Biochemist: The target is a cupin type-2 domain-containing protein, with this sequence: MEYEVVDTDSVAEIEMAGIDQFPAGHKQLTAALGLDETHVNVWRYESGDSTAFHAHREQEEVFYVLEGEFEVTLGDPEDPETRRIGPGSAYAAGPEVGHGHEYLGDDEGLVLAIGAPPVDDTFRDPETL

The starting minibinder is: QRNILSDEEAEQAVKEFKELYERYFEVAGEGGDDEEREKILEEFETLKDQYPNNSDFSDFADAMLDQMERR

A model of the two together, with the target as the first chain:
């Protein structure tokens, strides 16, 4: 794409609610902006929702909290670091680094997620993490 | 090869995954046998393979698989 501008309020949400350890939905900024080299989503969380602990083989991910408080879990699944973060904080995980986060509120959480390269290389298998 | 889903395609994908997910737990709740549930899992895996690399929905599908495989 050459360039694009979008108001996220004008982007339709894909609702995904009702799945344990998963967000309630997202807005596909990747599609709305026509991105080829990065994946970009705004994820919405309701009470009890989370992005489950996972890693990528090659992809680097960045998460920026737009709204709400989250508990982030990072590193070795047998001895992870946990941190609480809120709006204006970000975290990143490189290839093969375990990471996930849980929404701690009872209203609405919002997280901007960015991944590059845009490959499907997620793994969650306890034997490989 | 990048595969970007339109919003309409993404909504259809979510619908298809959720229908299999709901059917899986409906069978379990009705006392269905392990063979029926395993067939639904195989359909789910087949559906997941239809979304090539760069699909934003791999994590959604994997989260649902984790729930189904625990039951």
């Amino acid at each position: 794409m050459e360039y694009e501008v979008v108001d996220t309020d004008s982007v339709a949400e894909i609702e995904m609610a009702g799945i344990d350890q998963f967000p309630a939905g997202h807005k596909q900024l990747t599609a709305a902006l026509g991105l080829d080299e990065t994946h970009v989503n705004v994820w919405r969380y309701e009470s009890g929702d989370s992005t489950a602990f996972h890693a990528h083989r090659e992809q680097e991910e960045v998460f920026y909290v737009l709204e709400g408080e989250f508990e982030v879990t990072l590193g070795d699944p047998e001895d992870p670091e946990t941190r609480r973060i809120g709006p204006g904080s970000a975290y990143a995980a490189g290839p093969e680094v375990g990471h996930g986060h849980e929404y701690l509120g009872d209203d609405e959480g919002l997280v901007l997620a960015i991944g590059a390269p845009p490959v499907d290389d997620t793994f969650r298998d306890p034997e490989t993490l | 090869q990048r595969n970007i889903l339109s919003d309409e395609e993404a909504e259809q994908a979510v619908k298809e995954f959720k229908e299999l997910y709901e059917r899986y737990f409906e069978v379990a709740g009705e006392g269905g046998d392990d063979e029926e549930r395993e067939k639904i899992l195989e359909e789910f895996e087949t559906l997941k393979d239809q979304y090539p690399n760069n699909s934003d929905f791999s994590d959604f599908a994997d989260a649902m698989l984790d729930q189904m495989e625990r039951r």

All structures and outcomes here are computed, and no experiment backs them.

What does A10K+N54D+Q67E do?

Structural biologist: In the starting design, our reference, A10 in helix 1 touches target I14, and Q67 in helix 3 touches target D20. Loop residue N54 hydrogen-bonds through its backbone to target H39 and also bonds to the backbone of target P118. Predicted affinity falls, and the variant cannot be placed reliably. New acids near target D20 and D120 may be repelled, but the mutations cannot be judged separately.

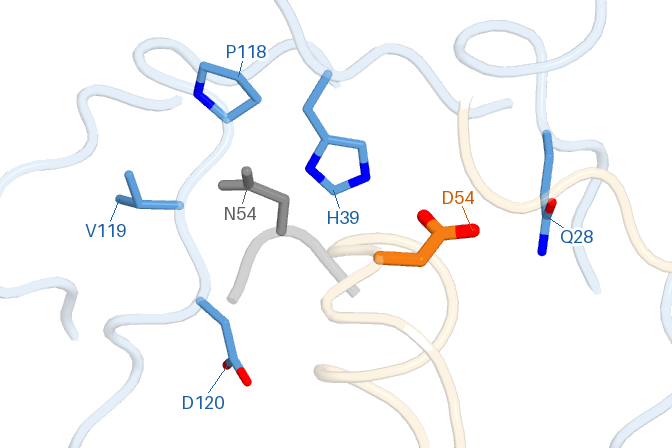
N54D near target H39, P118 and D120, with the old side chain gray, the new one orange and target residues blue. Only one of the repeated predictions is pictured each time, with dashes for its possible hydrogen bonds; the discussion ignores those that don't recur across predictions.

Biochemist: What about F57Y?

Structural biologist: F57, in helix 3, has no consistent contact with the target. The mutation is predicted to boost binding greatly, and this variant becomes the reference. Y57 lies against target M16, H26 and Q28 and hydrogen-bonds to the latter two. Its hydroxyl probably lets the ring engage these polar side chains while keeping a nonpolar face for the methionine.

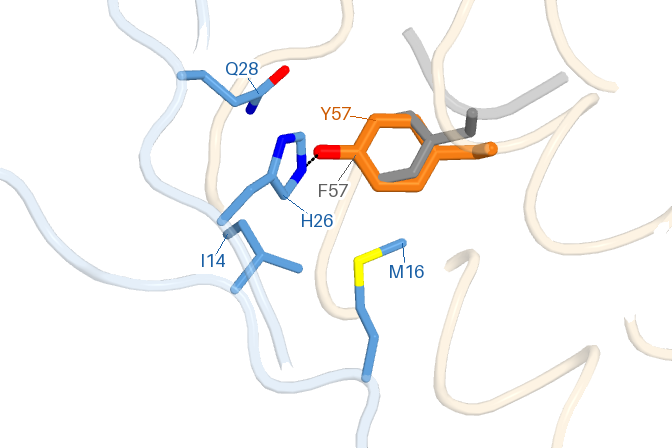
F57Y with target I14, M16, H26 and Q28.

Biochemist: And E11W+V14L+N54W?

Structural biologist: In helix 1, E11 touches target I14 and V14 touches target M16, while N54 now only grazes target D120. This is a much poorer predicted binder, with no dependable docking position. Every replacement is larger, so crowding is plausible, though its source is unclear.

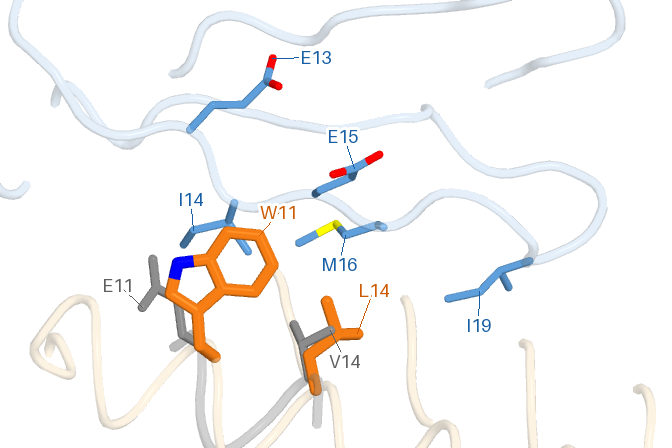
E11W+V14L near target I14, M16 and I19.

Biochemist: How does I4M+N53R fare?

Structural biologist: I4, in the N-terminal loop, rests against T30 and A31 in a target helix, and loop residue N53 brushes target D120. Predicted affinity falls sharply. M4 keeps only T30, and R53 forms no salt bridge with D120. Binder N54 gains contact with target D121 and T122, but D56 loses target H39 and S58 loses its hydrogen bond to D120. That rearrangement at the start of helix 3 may be the cost.

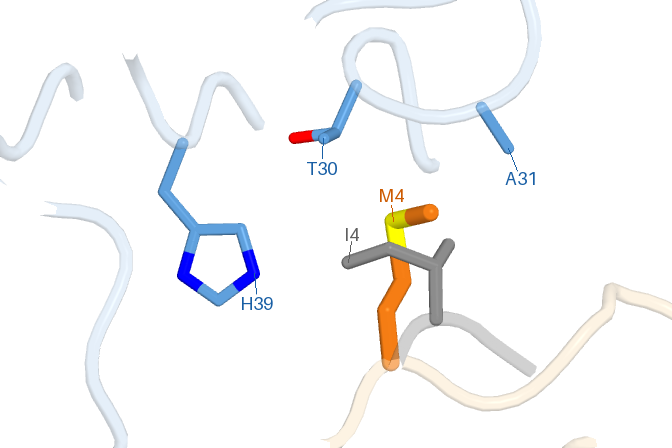
I4M with target T30, A31 and H39.

Biochemist: What happens with L5K+Y21L?

Structural biologist: L5 hydrogen-bonds through its backbone to target Q28, and Y21 in helix 1 leans on target I19. Predicted binding is greatly reduced, and the placement becomes uncertain. Lysine could make the same backbone bond, so I suspect the loss of leucine's nonpolar side chain, poorer coverage of I19, or both.

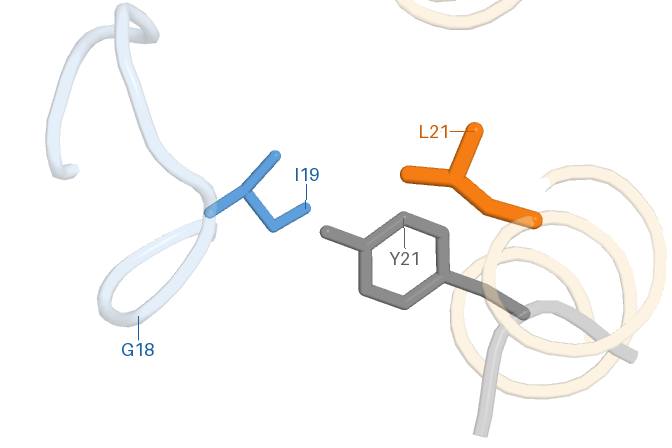
Y21L beside target G18 and I19.

Biochemist: And I4E+Y57Q+D59Q?

Structural biologist: I4 contacts target T30 and A31, and Y57 engages target M16, H26 and Q28. D59, in helix 3, hydrogen-bonds to target T122 but sits near the like-charged D120. The variant is expected to be a far weaker binder, and no trustworthy complex emerges. Glutamine can hydrogen-bond but lacks tyrosine's broad ring, a likely loss, although the other mutations may contribute.

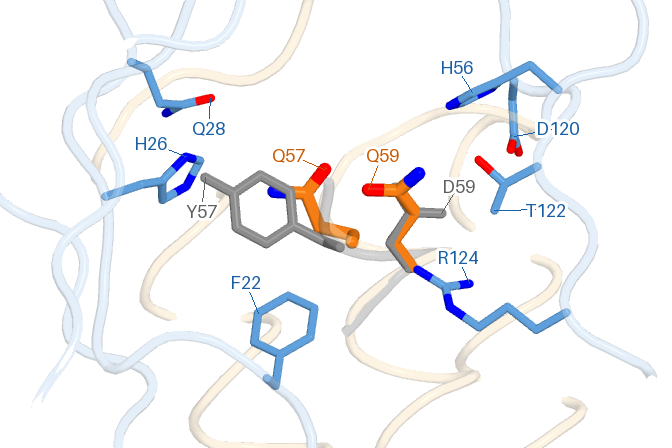
D59Q and Y57Q laid onto the reference pose, near target H26, Q28, D120 and T122.

Biochemist: What comes of Y57R+R70E?

Structural biologist: Y57 makes those same contacts, while R70, near the end of helix 3, has no lasting partner on the target. Predicted affinity drops steeply. R57 keeps a hydrogen bond to target H26 but gives up M16 and Q28. E70 finds no partner either, and a new bond from Q67 to the backbone of target D20 does not compensate. Position 57 seems to need a ring and a polar tip together, though R70E is not tested separately.

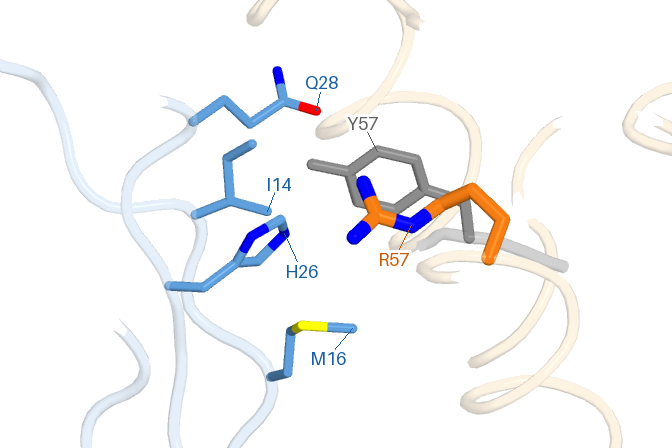
Y57R with target M16, H26 and Q28.

Biochemist: What does A10M do alone?

Structural biologist: A10 sits against target I14. The mutation is predicted to diminish binding severely. M10 keeps I14 and reaches target H26 and Q28, but Y57 loses M16 and H26, hydrogen bond included. The longer side chain apparently takes space the tyrosine needs, so its added contacts displace more valuable ones.

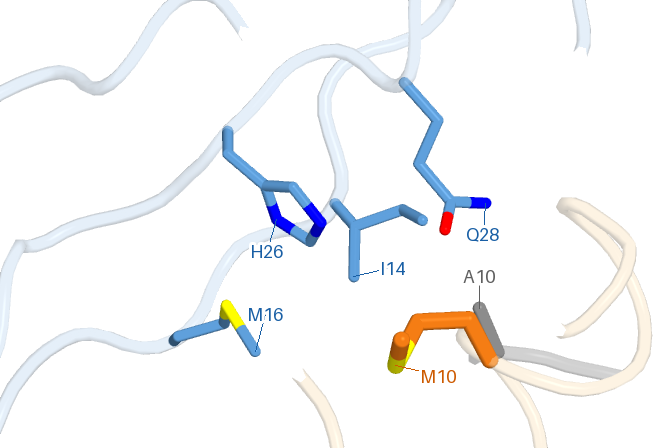
A10M with target I14, M16, H26 and Q28.

Biochemist: And D7I+D59Y+D62W?

Structural biologist: D7, in helix 1, touches target I14 and hydrogen-bonds to Q28. In helix 3, D59 bonds to target T122 and D62 forms a salt bridge with target R124. The result is a far poorer predicted binder whose position is unresolved. Trading these acids for bulky, largely nonpolar residues probably sacrifices polar pairings along both helices.

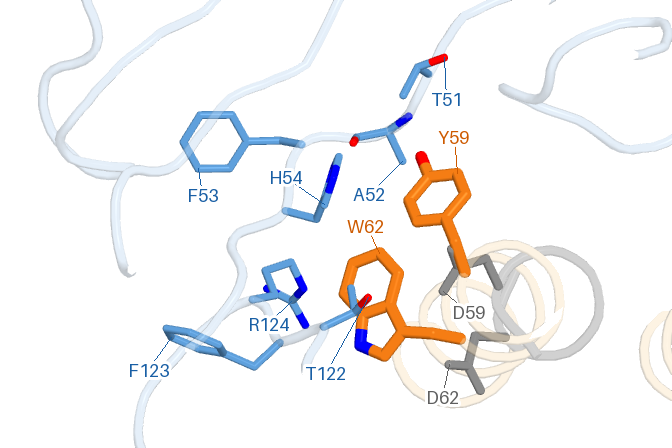
D59Y+D62W near target H54, T122 and R124.

Biochemist: What about E11Q+N53G+S55T?

Structural biologist: E11 touches target I14, while N53 and S55, around the start of helix 3, only skim target D120. Predicted affinity rises, and all three mutations join the reference. Q11 still touches I14, G53 hydrogen-bonds to D120 through its backbone, and T55 contacts target H39 and D120 and bonds to T122. Glycine may let the loop turn closer, threonine adds a methyl group, and glutamine removes a charge near an acidic target loop. Their individual shares are unknown.

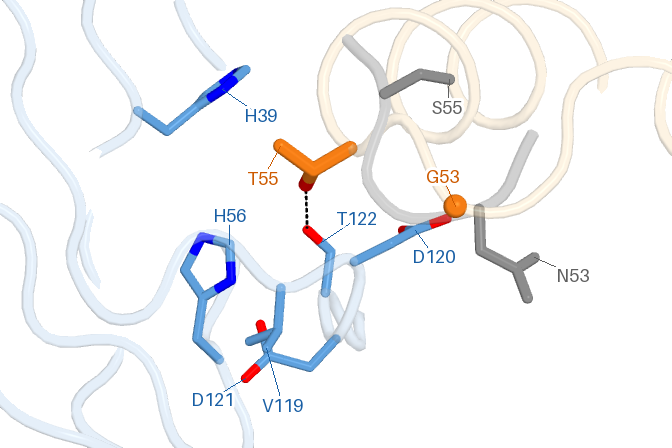
S55T and N53G with target H39, D120 and T122.

Biochemist: How does I4Q+S58N+D62Q compare?

Structural biologist: Here I4 touches target A31, S58 in helix 3 hydrogen-bonds to target D120, and D62 has only a faint contact with target R124. Predicted binding is reduced. Q4 shifts to T30, N58 keeps the D120 bond, and Q62 leaves the target. Binder R2 also loses its bonds to the backbone of target L35 and D36. Those losses may explain the decline, but no single mutation can be blamed.

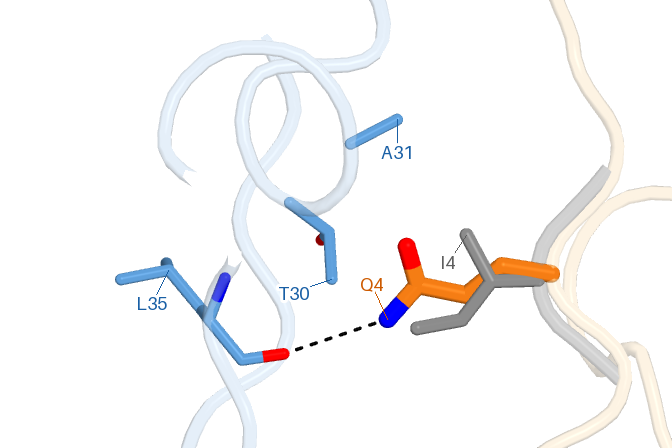
I4Q with target T30, A31 and L35.

Biochemist: And R2Y+I4Q?

Structural biologist: R2, in the N-terminal loop, makes those backbone bonds and touches target P118, while I4 touches A31. This variant is expected to be a stronger binder and becomes the reference. Y2 lies against target H39, P118 and V119 and hydrogen-bonds to H39, which T55 no longer touches. Q4 spans target T30 and A31 and bonds to Q28. The ring plausibly suits the proline and valine surface. Q4 sat differently in the previous variant, so its value may depend on its neighbors.

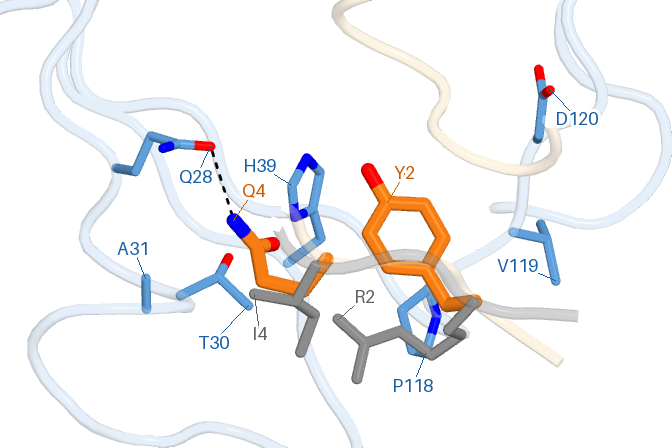
R2Y+I4Q with target Q28, T30, A31, H39, P118 and V119.

Biochemist: What does T46A+S58N+D59M do?

Structural biologist: T46, in helix 2, makes no regular target contact. S58 hydrogen-bonds to target D120, and D59 to target T122. Predicted affinity falls a long way. A46 stays clear of the target and N58 keeps its bond. M59 touches target H54 and T122, but neither it nor T55 now hydrogen-bonds to T122. Losing those polar links may contribute.

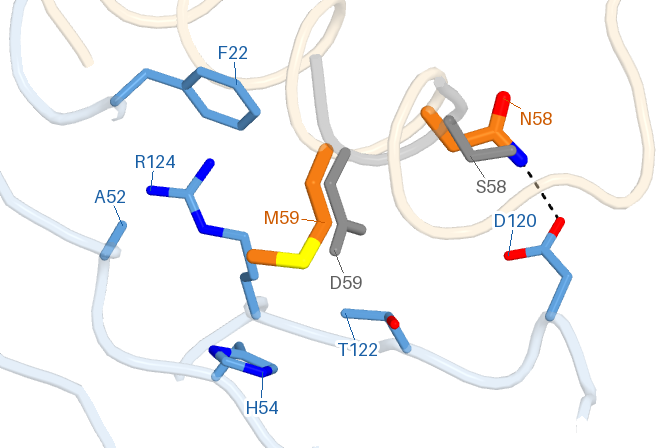
D59M and S58N with target H54, D120 and T122.

Biochemist: And D56E?

Structural biologist: D56, in helix 3, nestles against H26, H39 and W43 on the target's strands and hydrogen-bonds to H39 and N41. The variant is a much poorer predicted binder. E56 keeps those bonds but lies less closely against H39. Binder Y2 loses its H39 bond and its V119 contact, and G53 loses its bond to target D120. The charge is the same, so the extra methylene probably pushes neighboring contacts out of register.

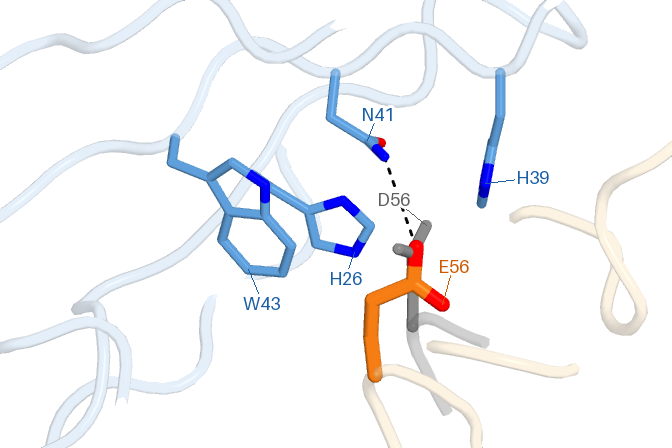
D56E with target H26, H39, N41 and W43.

Biochemist: What about D59M by itself?

Structural biologist: D59 touches target T122 and hydrogen-bonds to it. Predicted binding is strongly reduced. M59 contacts target H54 and T122 without that bond, and G53 loses its link to target D120. Q4 loses target T30, and helix 1 changes its grip, with K18 moving from target M16 to I19. In this sequence, methionine seems to unsettle how the binder sits.

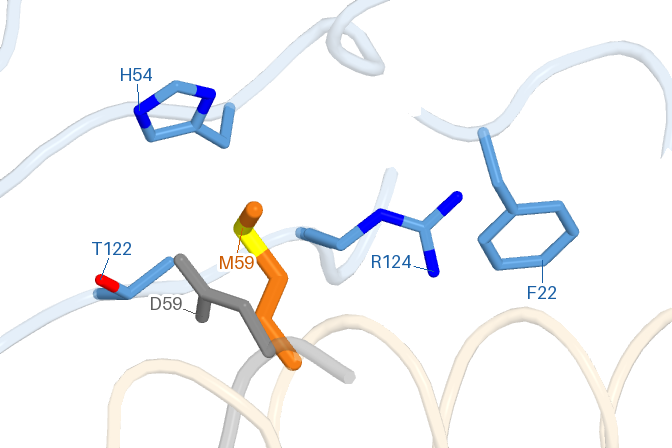
D59M with target F22, H54, T122 and R124.

Biochemist: How does Q67S fare?

Structural biologist: Q67 rests against target D20. Predicted binding is essentially unchanged, so the reference stays. The shorter S67 hardly reaches D20, but binder R70 forms a salt bridge with it, perhaps making up the difference.

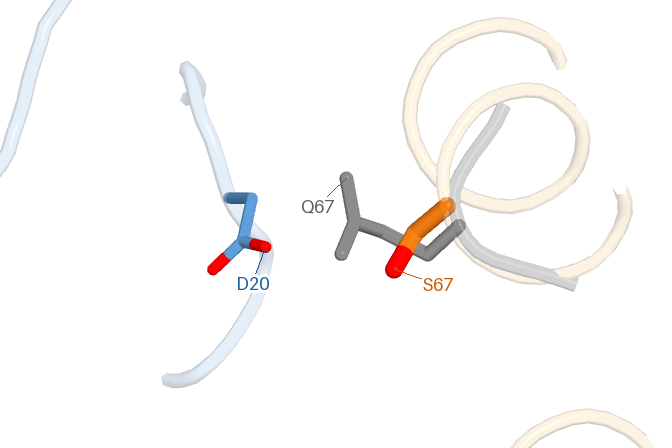
Q67S beside target D20.

Biochemist: And E22S+E45I+D59M?

Structural biologist: E22 in helix 1 and E45 in helix 2 have no persistent target contacts, and D59 bonds to target T122. Predicted affinity holds about level, and the reference is kept. S22 and I45 stay off the interface, while M59 again touches target H54 and T122. Since D59M alone is so costly, the other mutations appear to offset it. The contacts do not show how, though less negative charge might help against this acidic target.

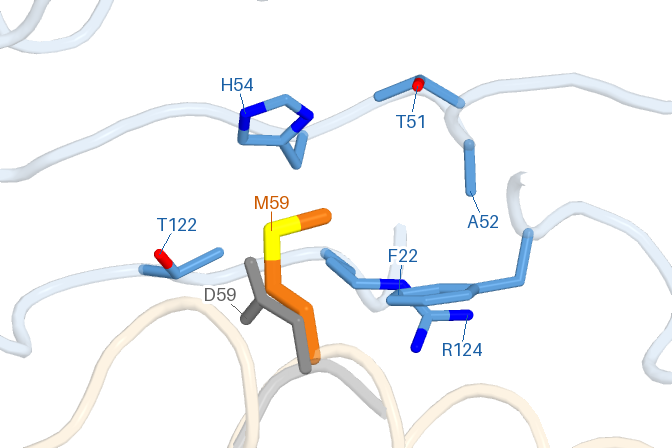
D59M with target H54, T122 and R124.

Biochemist: Which design is best overall?

Structural biologist: The reference carrying R2Y+I4Q+E11Q+N53G+S55T+F57Y. It is a far better predicted binder than the start, and its interface is modelled with confidence.

Its sequence is: QYNQLSDEEAQQAVKEFKELYERYFEVAGEGGDDEEREKILEEFETLKDQYPGNTDYSDFADAMLDQMERR

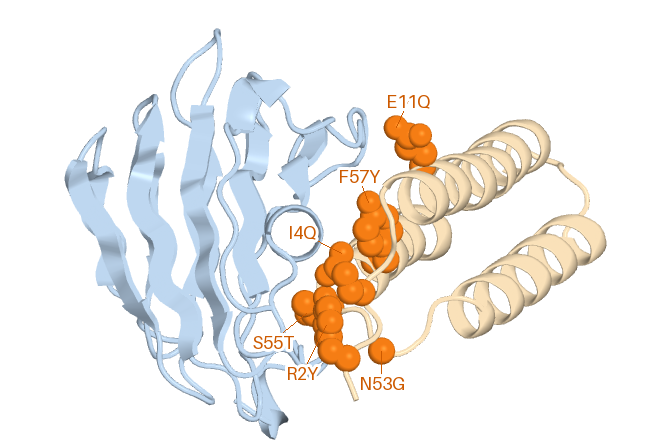
The final complex, with the target pale blue, the binder pale orange and side chains that differ from the start as orange spheres.

Biochemist: So what does this target want from a binder?

Structural biologist: The predictions favor a precise fit to its strands, centered on binder positions 56 and 57. A short acid at 56 suits target H39 and N41, and tyrosine at 57 supplies both a ring for target M16 and a hydrogen bond to H26. Position 10 should stay small to leave that tyrosine room.

Around this center, they favor tyrosine at 2 against target H39, P118 and V119, with Q4, D7 and the L5 backbone bonding to target Q28. Glycine at 53 and small polar side chains at 55, 58 and 59 suit target D120 and T122. Nonpolar surfaces from V14, Y21, F60, A63 and M64 cover target M16, I19 and F22, although several of these positions are never varied. Position 67 tolerates a smaller residue.

They disfavor lengthening the side chain at 10 or 56, replacing Y57, and trading the hydrogen-bonding acids for bulky nonpolar residues, with methionine at 59 at best breaking even. A new contact appears worthwhile only when the surrounding ones largely stay in place.